The target is the ribosomal silencing factor RsfS from Bacillales.

Target sequence: MTLDLVEVAKLAVQAAEEKKAVRPVILDIQGLSVIADYFVIASGHSEKQVQSIATGVKDSLEEAGVHVRGVEGYDQGRWVLIDAGDVVIHIFHRDERDFYDLERLWGDAKTVGVQ

Starting antibody Fv, with heavy (HC) and light (LC) chains each numbered sequentially: VH: EVKLEESGGGLVQPGGSMKLSCAASGFSFSGQIDDWVRQSPEKGLEWVAEIYDVLGIPAIHYAESVKGRFTVSRDDSKSSVYLQMNSLRAEDTGIYYCSGGNQMYWGQGTLVTVSA VL: QVVLTQSPGIMSASPGEKVTITCSASSSVSKIYWFQQKPGTSPKLWIYSTSNLISGVPARFRGSGSGTSYSLTISRMEAEDAATYYCQQQGSNTITFGGGTKLEIK

This is the structural model for those sequences.
Amino acid sequence: MTLDLVEVAKLAVQAAEEKKAVRPVILDIQGLSVIADYFVIASGHSEKQVQSIATGVKDSLEEAGVHVRGVEGYDQGRWVLIDAGDVVIHIFHRDERDFYDLERLWGDAKTVGVQ
Amino acid sequence: EVKLEESGGGLVQPGGSMKLSCAASGFSFSGQIDDWVRQSPEKGLEWVAEIYDVLGIPAIHYAESVKGRFTVSRDDSKSSVYLQMNSLRAEDTGIYYCSGGNQMYWGQGTLVTVSA
Amino acid sequence: QVVLTQSPGIMSASPGEKVTITCSASSSVSKIYWFQQKPGTSPKLWIYSTSNLISGVPARFRGSGSGTSYSLTISRMEAEDAATYYCQQQGSNTITFGGGTKLEIK
């Protein structure tokens, strides 16, 4: 069974919400990058919660047949990167999210509505 | 210990070109946001350009005053960021800093002087 | 394009005085960053996201504000606080600095 890319991004958001992630968003970066199509950005209040969110997202994607190529930053729990190919998931500690503000950096990207 | 070092500054004629380099060490985390910021007595601090690059996915922005003339680029294999400056003008004169980690870390600056 | 106007441009304060530096934005912004710079050195990020002190910044510093009006406050001036302070906003496609406030010790 194969999900299209926006559905992969939405599944990541659902998984993050199950772990009580703060303000998960999907950025449509098609046309802004040839390497990936969507960013998912969410945050947790603590390093432990960030790790829990990241594990939840990775497990949910893999259960749905989505190949996760790699995970970076898990041990620190400050900025975890989950590489699902054309969908890249960013799970931040809330302080790091405010500090790096990737949504500003990709401000030309369209936000995809989540349900 | 994070260390940034700019190089490549000097004297250049109006209309000329120059390439600045910023070498980084002590960074252990990809996904850095790097900026070029310049400073002059007349204008104070002025942001020039930024590049964010994680997993080869760049976001690049320029100040309006340099757009079309300056190009920022990044070589992760050399832990370096570059600023190619073309069509230089007198108002581009200043100390050029590179910064990393969304301006958490700063180099000591390299002086660029644009004068006939 | 957001223009940041700092006030005052230059000020002096005696040790122990409360210092307030303001940063006004030409249109509403969500947060402001503050930098400290001493002569002959690079700027240092001092306060991020309006009110969060960078590690090592003395607790006498405080950032506050919202919308178009932001401030940096030093509850009791110390000699080491003499520096130029810049505010900054980070927008979608551009970053702008205020003109700076030079703070001198009396």

All structures and binding outcomes here are computed predictions, not measurements.

LC Ser92Asp: predicted binding deteriorates versus the parent sequence. In the parent, this CDR-L3 serine rests against target Gly107, but the candidate has no reliable pose. Aspartate may be unwelcome because it brings negative charge to a loop that already carries target Asp108.

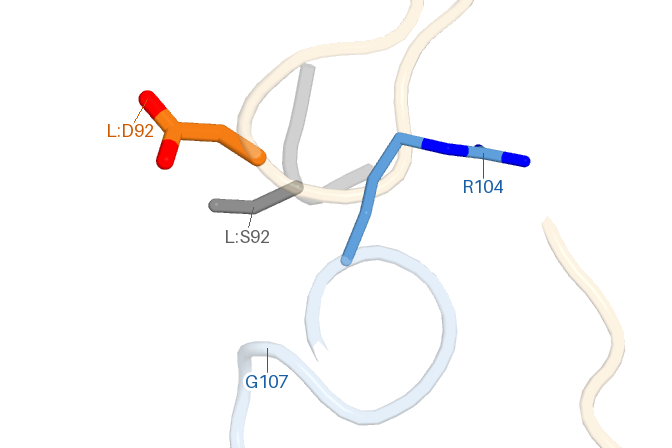
LC Ser92Asp is overlaid on the parent's pose near target Arg104 and Gly107, with the old side chain gray, the new one orange and target residues blue. Here and below, any dashes link polar atoms that lie close in one sampled model; the text follows the consensus of the predictions, so the two can differ.

Let's talk about HC Ile33Ser + HC Leu55Arg. The pair is predicted to hurt binding. HC Ile33 in CDR-H1 packs against target Tyr100 and Leu105, while HC Leu55 in CDR-H2 lies on target Leu81 and Asp83. Arginine could in principle pair with that aspartate, yet no convincing complex emerges. Both substitutions give up hydrophobic packing, and either could be responsible.

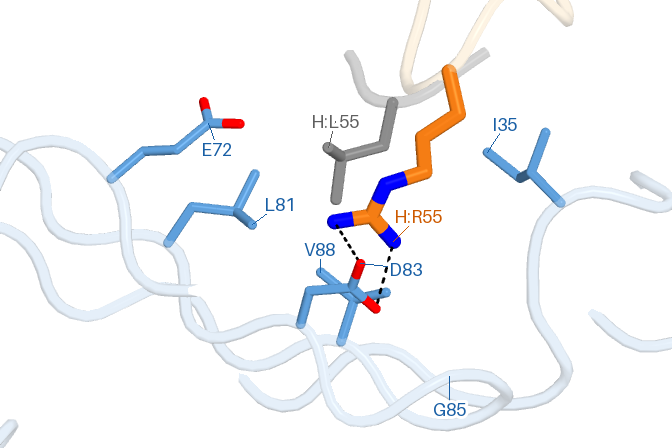
HC Leu55Arg is shown with target Ile35, Glu72, Leu81, Asp83 and Val88.

Versus the parent sequence, HC Pro58Trp + LC Gly91Glu is predicted to bind worse. HC Pro58 in CDR-H2 only grazes target Trp106, and LC Gly91 in CDR-L3 only grazes target Arg104. The candidate's placement is uncertain, and such marginal contacts do little to explain the loss.

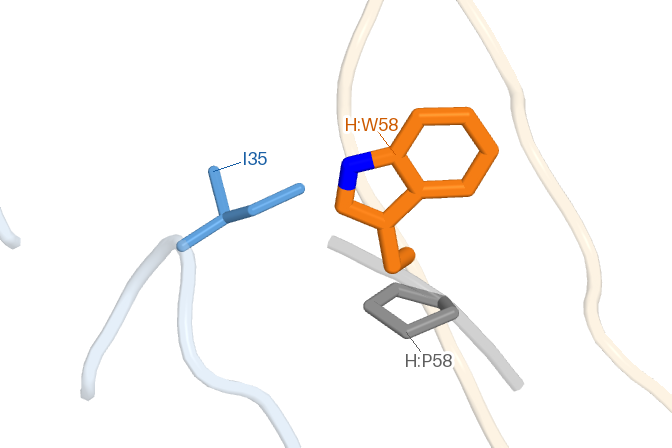
HC Pro58Trp is shown with target Ile35.

HC Met104Ala: modelled binding falls below that of the parent sequence. The CDR-H3 methionine packs against Phe99 on a target helix. The alanine candidate cannot be positioned with confidence, plausibly because a methyl group is too short to cover that aromatic ring.

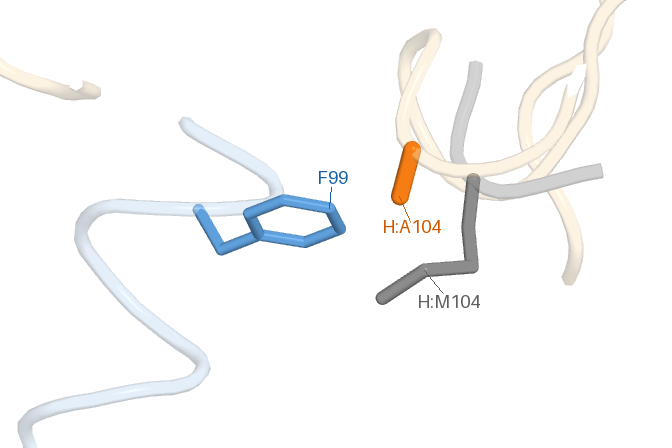
HC Met104Ala is shown with target Phe99.

Next is LC Gly91Asp, which is expected to weaken binding. An acid near target Arg104 looks attractive, but no dependable pose supports a salt bridge. That arginine already pairs with HC Glu50 and hydrogen-bonds to LC Gln90, so there may be little room for another side chain. The loop may also need glycine's backbone freedom.

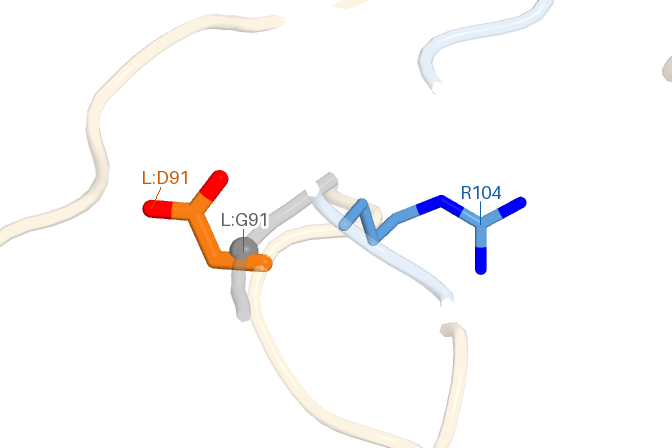
LC Gly91Asp is shown with target Arg104.

Compared with the parent sequence, HC Val54Ile + HC Leu55Phe binds less well in the prediction. Both original CDR-H2 residues pack on Leu81 in a target strand, and the leucine also reaches target Asp83. The substitutions keep the hydrophobic character but add bulk at adjacent positions. The resulting pose is unreliable, and this candidate alone cannot separate their effects.

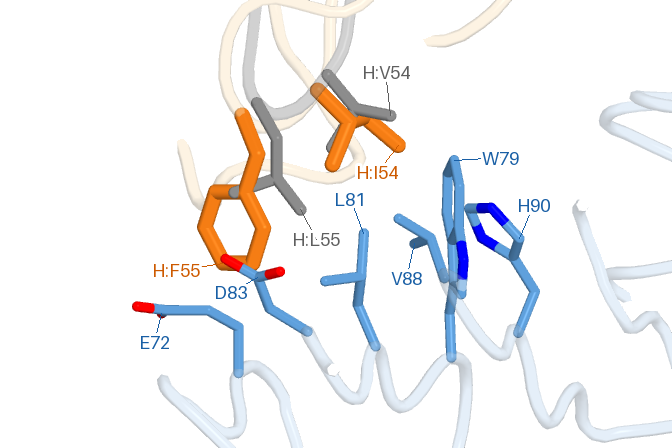
HC Val54Ile + HC Leu55Phe is shown with target Glu72, Trp79, Leu81, Asp83, Val88 and His90.

HC Val54Phe: computed binding declines relative to the parent sequence. Valine sits against target Leu81, whereas the phenylalanine candidate finds no well-defined fit. A rigid aromatic ring may be too large or the wrong shape for this spot on the target's sheet.

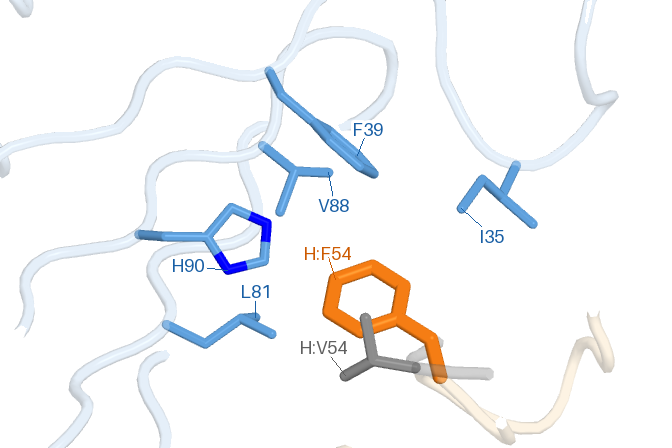
HC Val54Phe is shown with target Ile35, Phe39, Leu81, Val88 and His90.

Consider LC Tyr48Arg. It is predicted to impair binding. This framework tyrosine joins LC Leu45 and HC Met104 in packing around target Phe99. With arginine, the docking becomes uncertain, which suggests that the nearby target acids Asp95 and Asp98 cannot compensate for losing the aromatic contact.

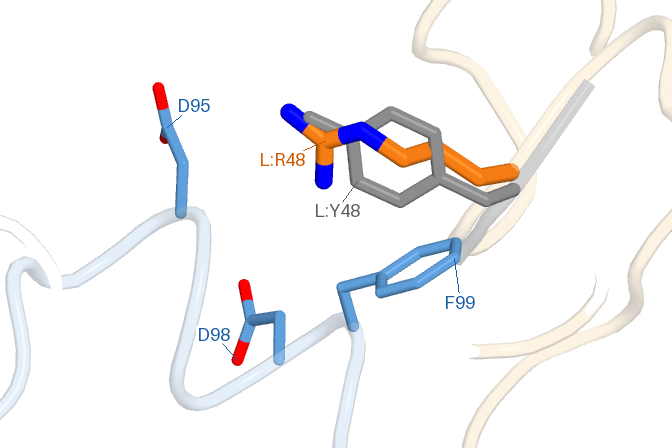
LC Tyr48Arg is overlaid on the parent's pose near target Asp95, Asp98 and Phe99.

Against the parent sequence, LC Gln90Trp + LC Gly91Trp is expected to bind more weakly. The glutamine both hydrogen-bonds to target Arg104 and packs along it, with the glycine just brushing the same residue. Tryptophan can stack on arginine, but no trustworthy arrangement appears here. Losing the amide and crowding CDR-L3 are both possible causes.

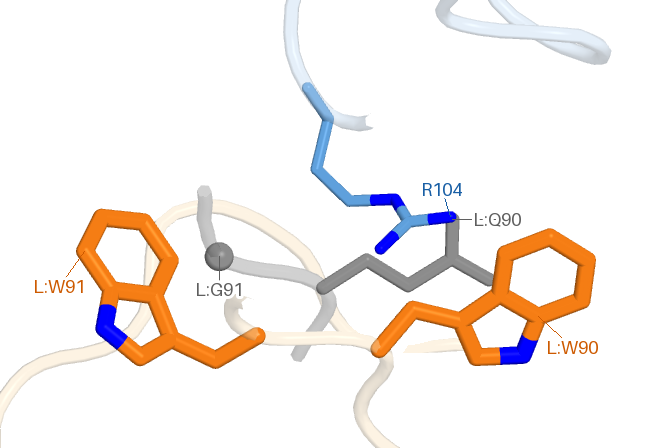
LC Gln90Trp + LC Gly91Trp is shown with target Arg104.

HC Gly31Phe + LC Asn93Arg: predicted binding drops from the parent's level. The CDR-H1 glycine makes only glancing contact with target Trp79, as does the CDR-L3 asparagine with target Asp108. Aromatic stacking and a salt bridge are conceivable, but the complex is too uncertain to support either. The contacts leave this result unexplained.

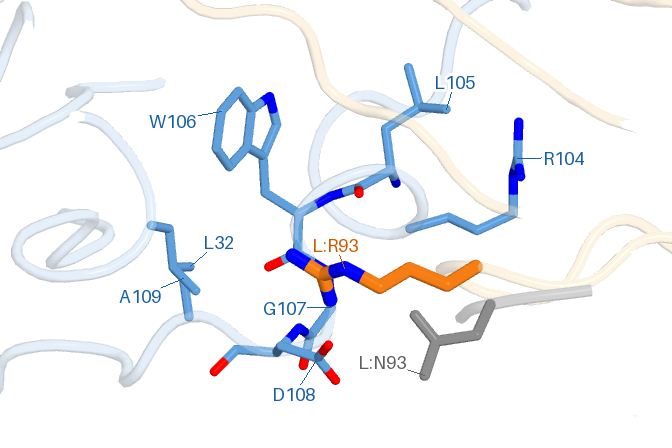
LC Asn93Arg is overlaid on the parent's pose near target Arg104, Leu105, Trp106, Gly107 and Asp108.

Now take HC Ala59Ile, which is modelled as harming binding. This CDR-H2 alanine packs against target Trp106, and the isoleucine candidate lacks a clear binding position. The space may suit a methyl group, with a branched side chain pushing the surfaces apart.

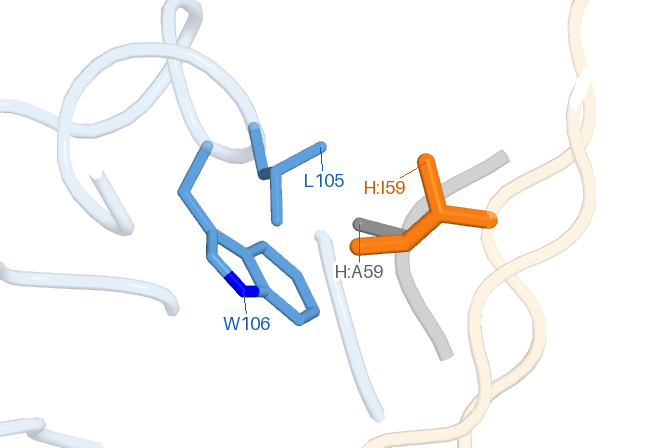
HC Ala59Ile is shown with target Leu105 and Trp106.

Relative to the parent sequence, HC Asn102Ala + LC Gly91Arg is a poorer predicted binder. The CDR-H3 asparagine hydrogen-bonds to the backbone of target Phe99 and packs on both that residue and target Tyr100. Alanine cannot make that side-chain bond, while the new arginine puts bulk and like charge near target Arg104. No credible pose results, and either substitution could be the cause.

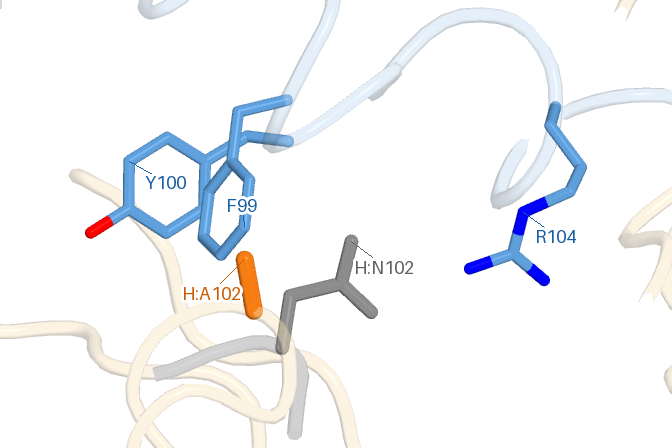
HC Asn102Ala is overlaid on the parent's pose near target Phe99, Tyr100 and Arg104.

HC Ile57Met: expected binding worsens versus the parent sequence. The CDR-H2 isoleucine nestles among target Ile35, Ala36, Phe39 and Trp106. Methionine is also hydrophobic, yet its candidate has no assured pose. This pocket may prefer a compact, branched side chain to a long, flexible one.

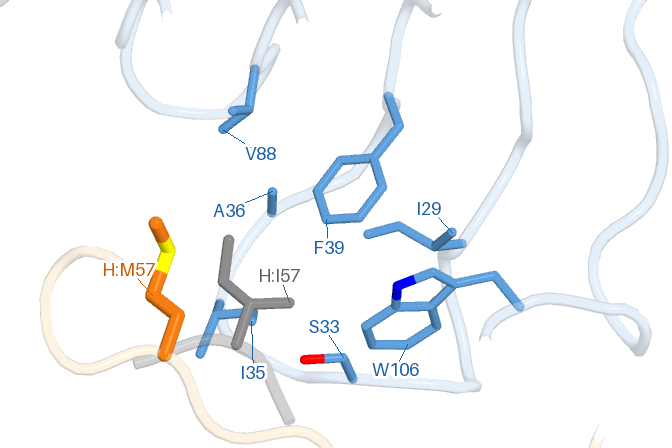
HC Ile57Met is shown with target Ile29, Ser33, Ile35, Ala36, Phe39, Val88 and Trp106.

Let's talk about HC Val54Ile on its own. It is predicted to help binding greatly, and this candidate becomes the parent sequence. Where valine touched target Leu81, isoleucine packs against target Phe39, Trp79, His90 and Trp106. HC Phe29 now covers target Leu81 and Glu72, and HC Ser30 gains contact with target Trp79, although HC Tyr52 loses target Leu102. The extra carbon appears to seat CDR-H2 in an aromatic pocket without phenylalanine's bulk. This result also implicates HC Leu55Phe in the earlier pair's decline.

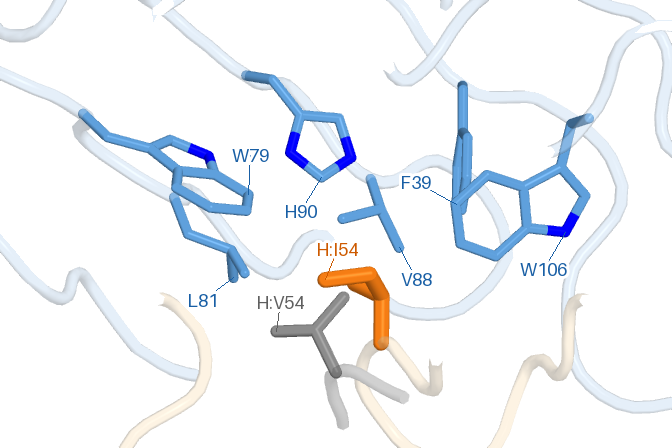
HC Val54Ile is shown with target Phe39, Trp79, Leu81, Val88, His90 and Trp106.

Versus the new parent sequence, HC Pro58Leu + LC Ile32Met is predicted to bind better, and both substitutions are kept. In this parent, the backbone of HC Pro58 hydrogen-bonds to target Trp106, whereas leucine only skims that residue. LC position 32 in CDR-L1 has no persistent target contact before or after. The contacts do not account for the gain, and neither substitution can be credited alone.

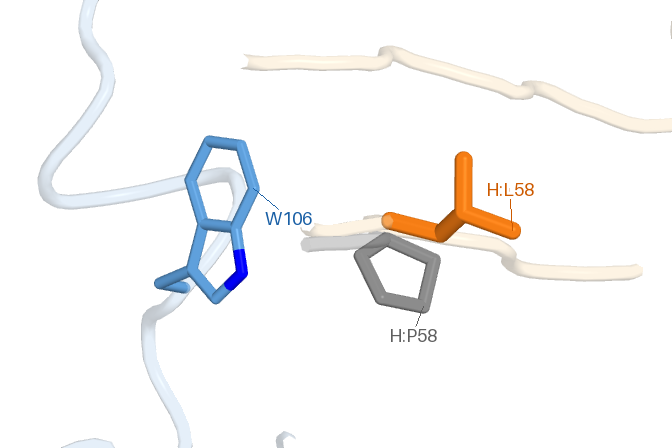
HC Pro58Leu is shown with target Trp106.

The best design carries HC Val54Ile + HC Pro58Leu + LC Ile32Met. It is predicted to bind far better than the starting antibody, with moderate confidence in its interface.

Final sequence: VH: EVKLEESGGGLVQPGGSMKLSCAASGFSFSGQIDDWVRQSPEKGLEWVAEIYDILGILAIHYAESVKGRFTVSRDDSKSSVYLQMNSLRAEDTGIYYCSGGNQMYWGQGTLVTVSA VL: QVVLTQSPGIMSASPGEKVTITCSASSSVSKMYWFQQKPGTSPKLWIYSTSNLISGVPARFRGSGSGTSYSLTISRMEAEDAATYYCQQQGSNTITFGGGTKLEIK

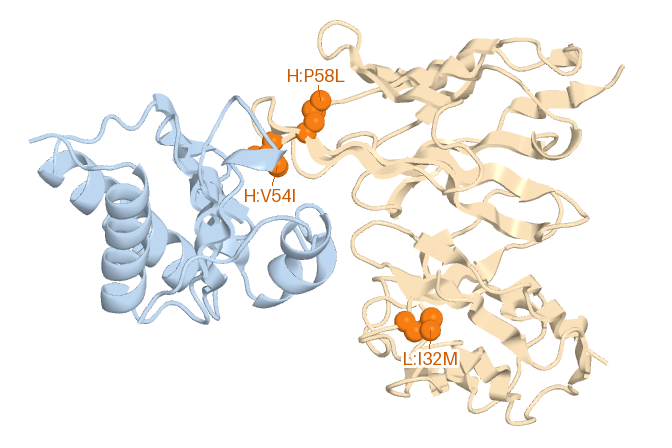
The final complex is shown with the target pale blue, the binder pale orange and the side chains that differ from the start as orange spheres.

The predictions favor closely fitted aliphatic side chains on the target's sheet and neighboring loops. HC position 54 does best with isoleucine among target Phe39, Trp79, His90 and Trp106. HC Leu55 covers target Leu81 and Val88, HC Ile57 fills the pocket by target Ile35 and Ala36, and small HC Ala59 fits against target Leu105 and Trp106. Aromatic HC Phe29 and HC Tyr52 pack on target Trp79, though neither was varied.

On the helical side, the predictions favor keeping target Phe99 enclosed by HC Met104, LC Leu45 and aromatic LC Tyr48, with the amide of HC Asn102 bonded to its backbone. Target Arg104 takes a salt bridge from HC Glu50 and hydrogen bonds from LC Gln90 and the backbone of LC Gly91. LC Lys31, also never varied, supplies positive charge to target Asp98 and Asp101.

The predictions disfavor phenylalanine at HC 54 or 55, methionine at HC 57, isoleucine at HC 59, and weakening the packing around target Phe99. Every candidate that adds charge or bulk to CDR-L3 also fares worse, although only the aspartates at LC 91 and 92 were tested alone.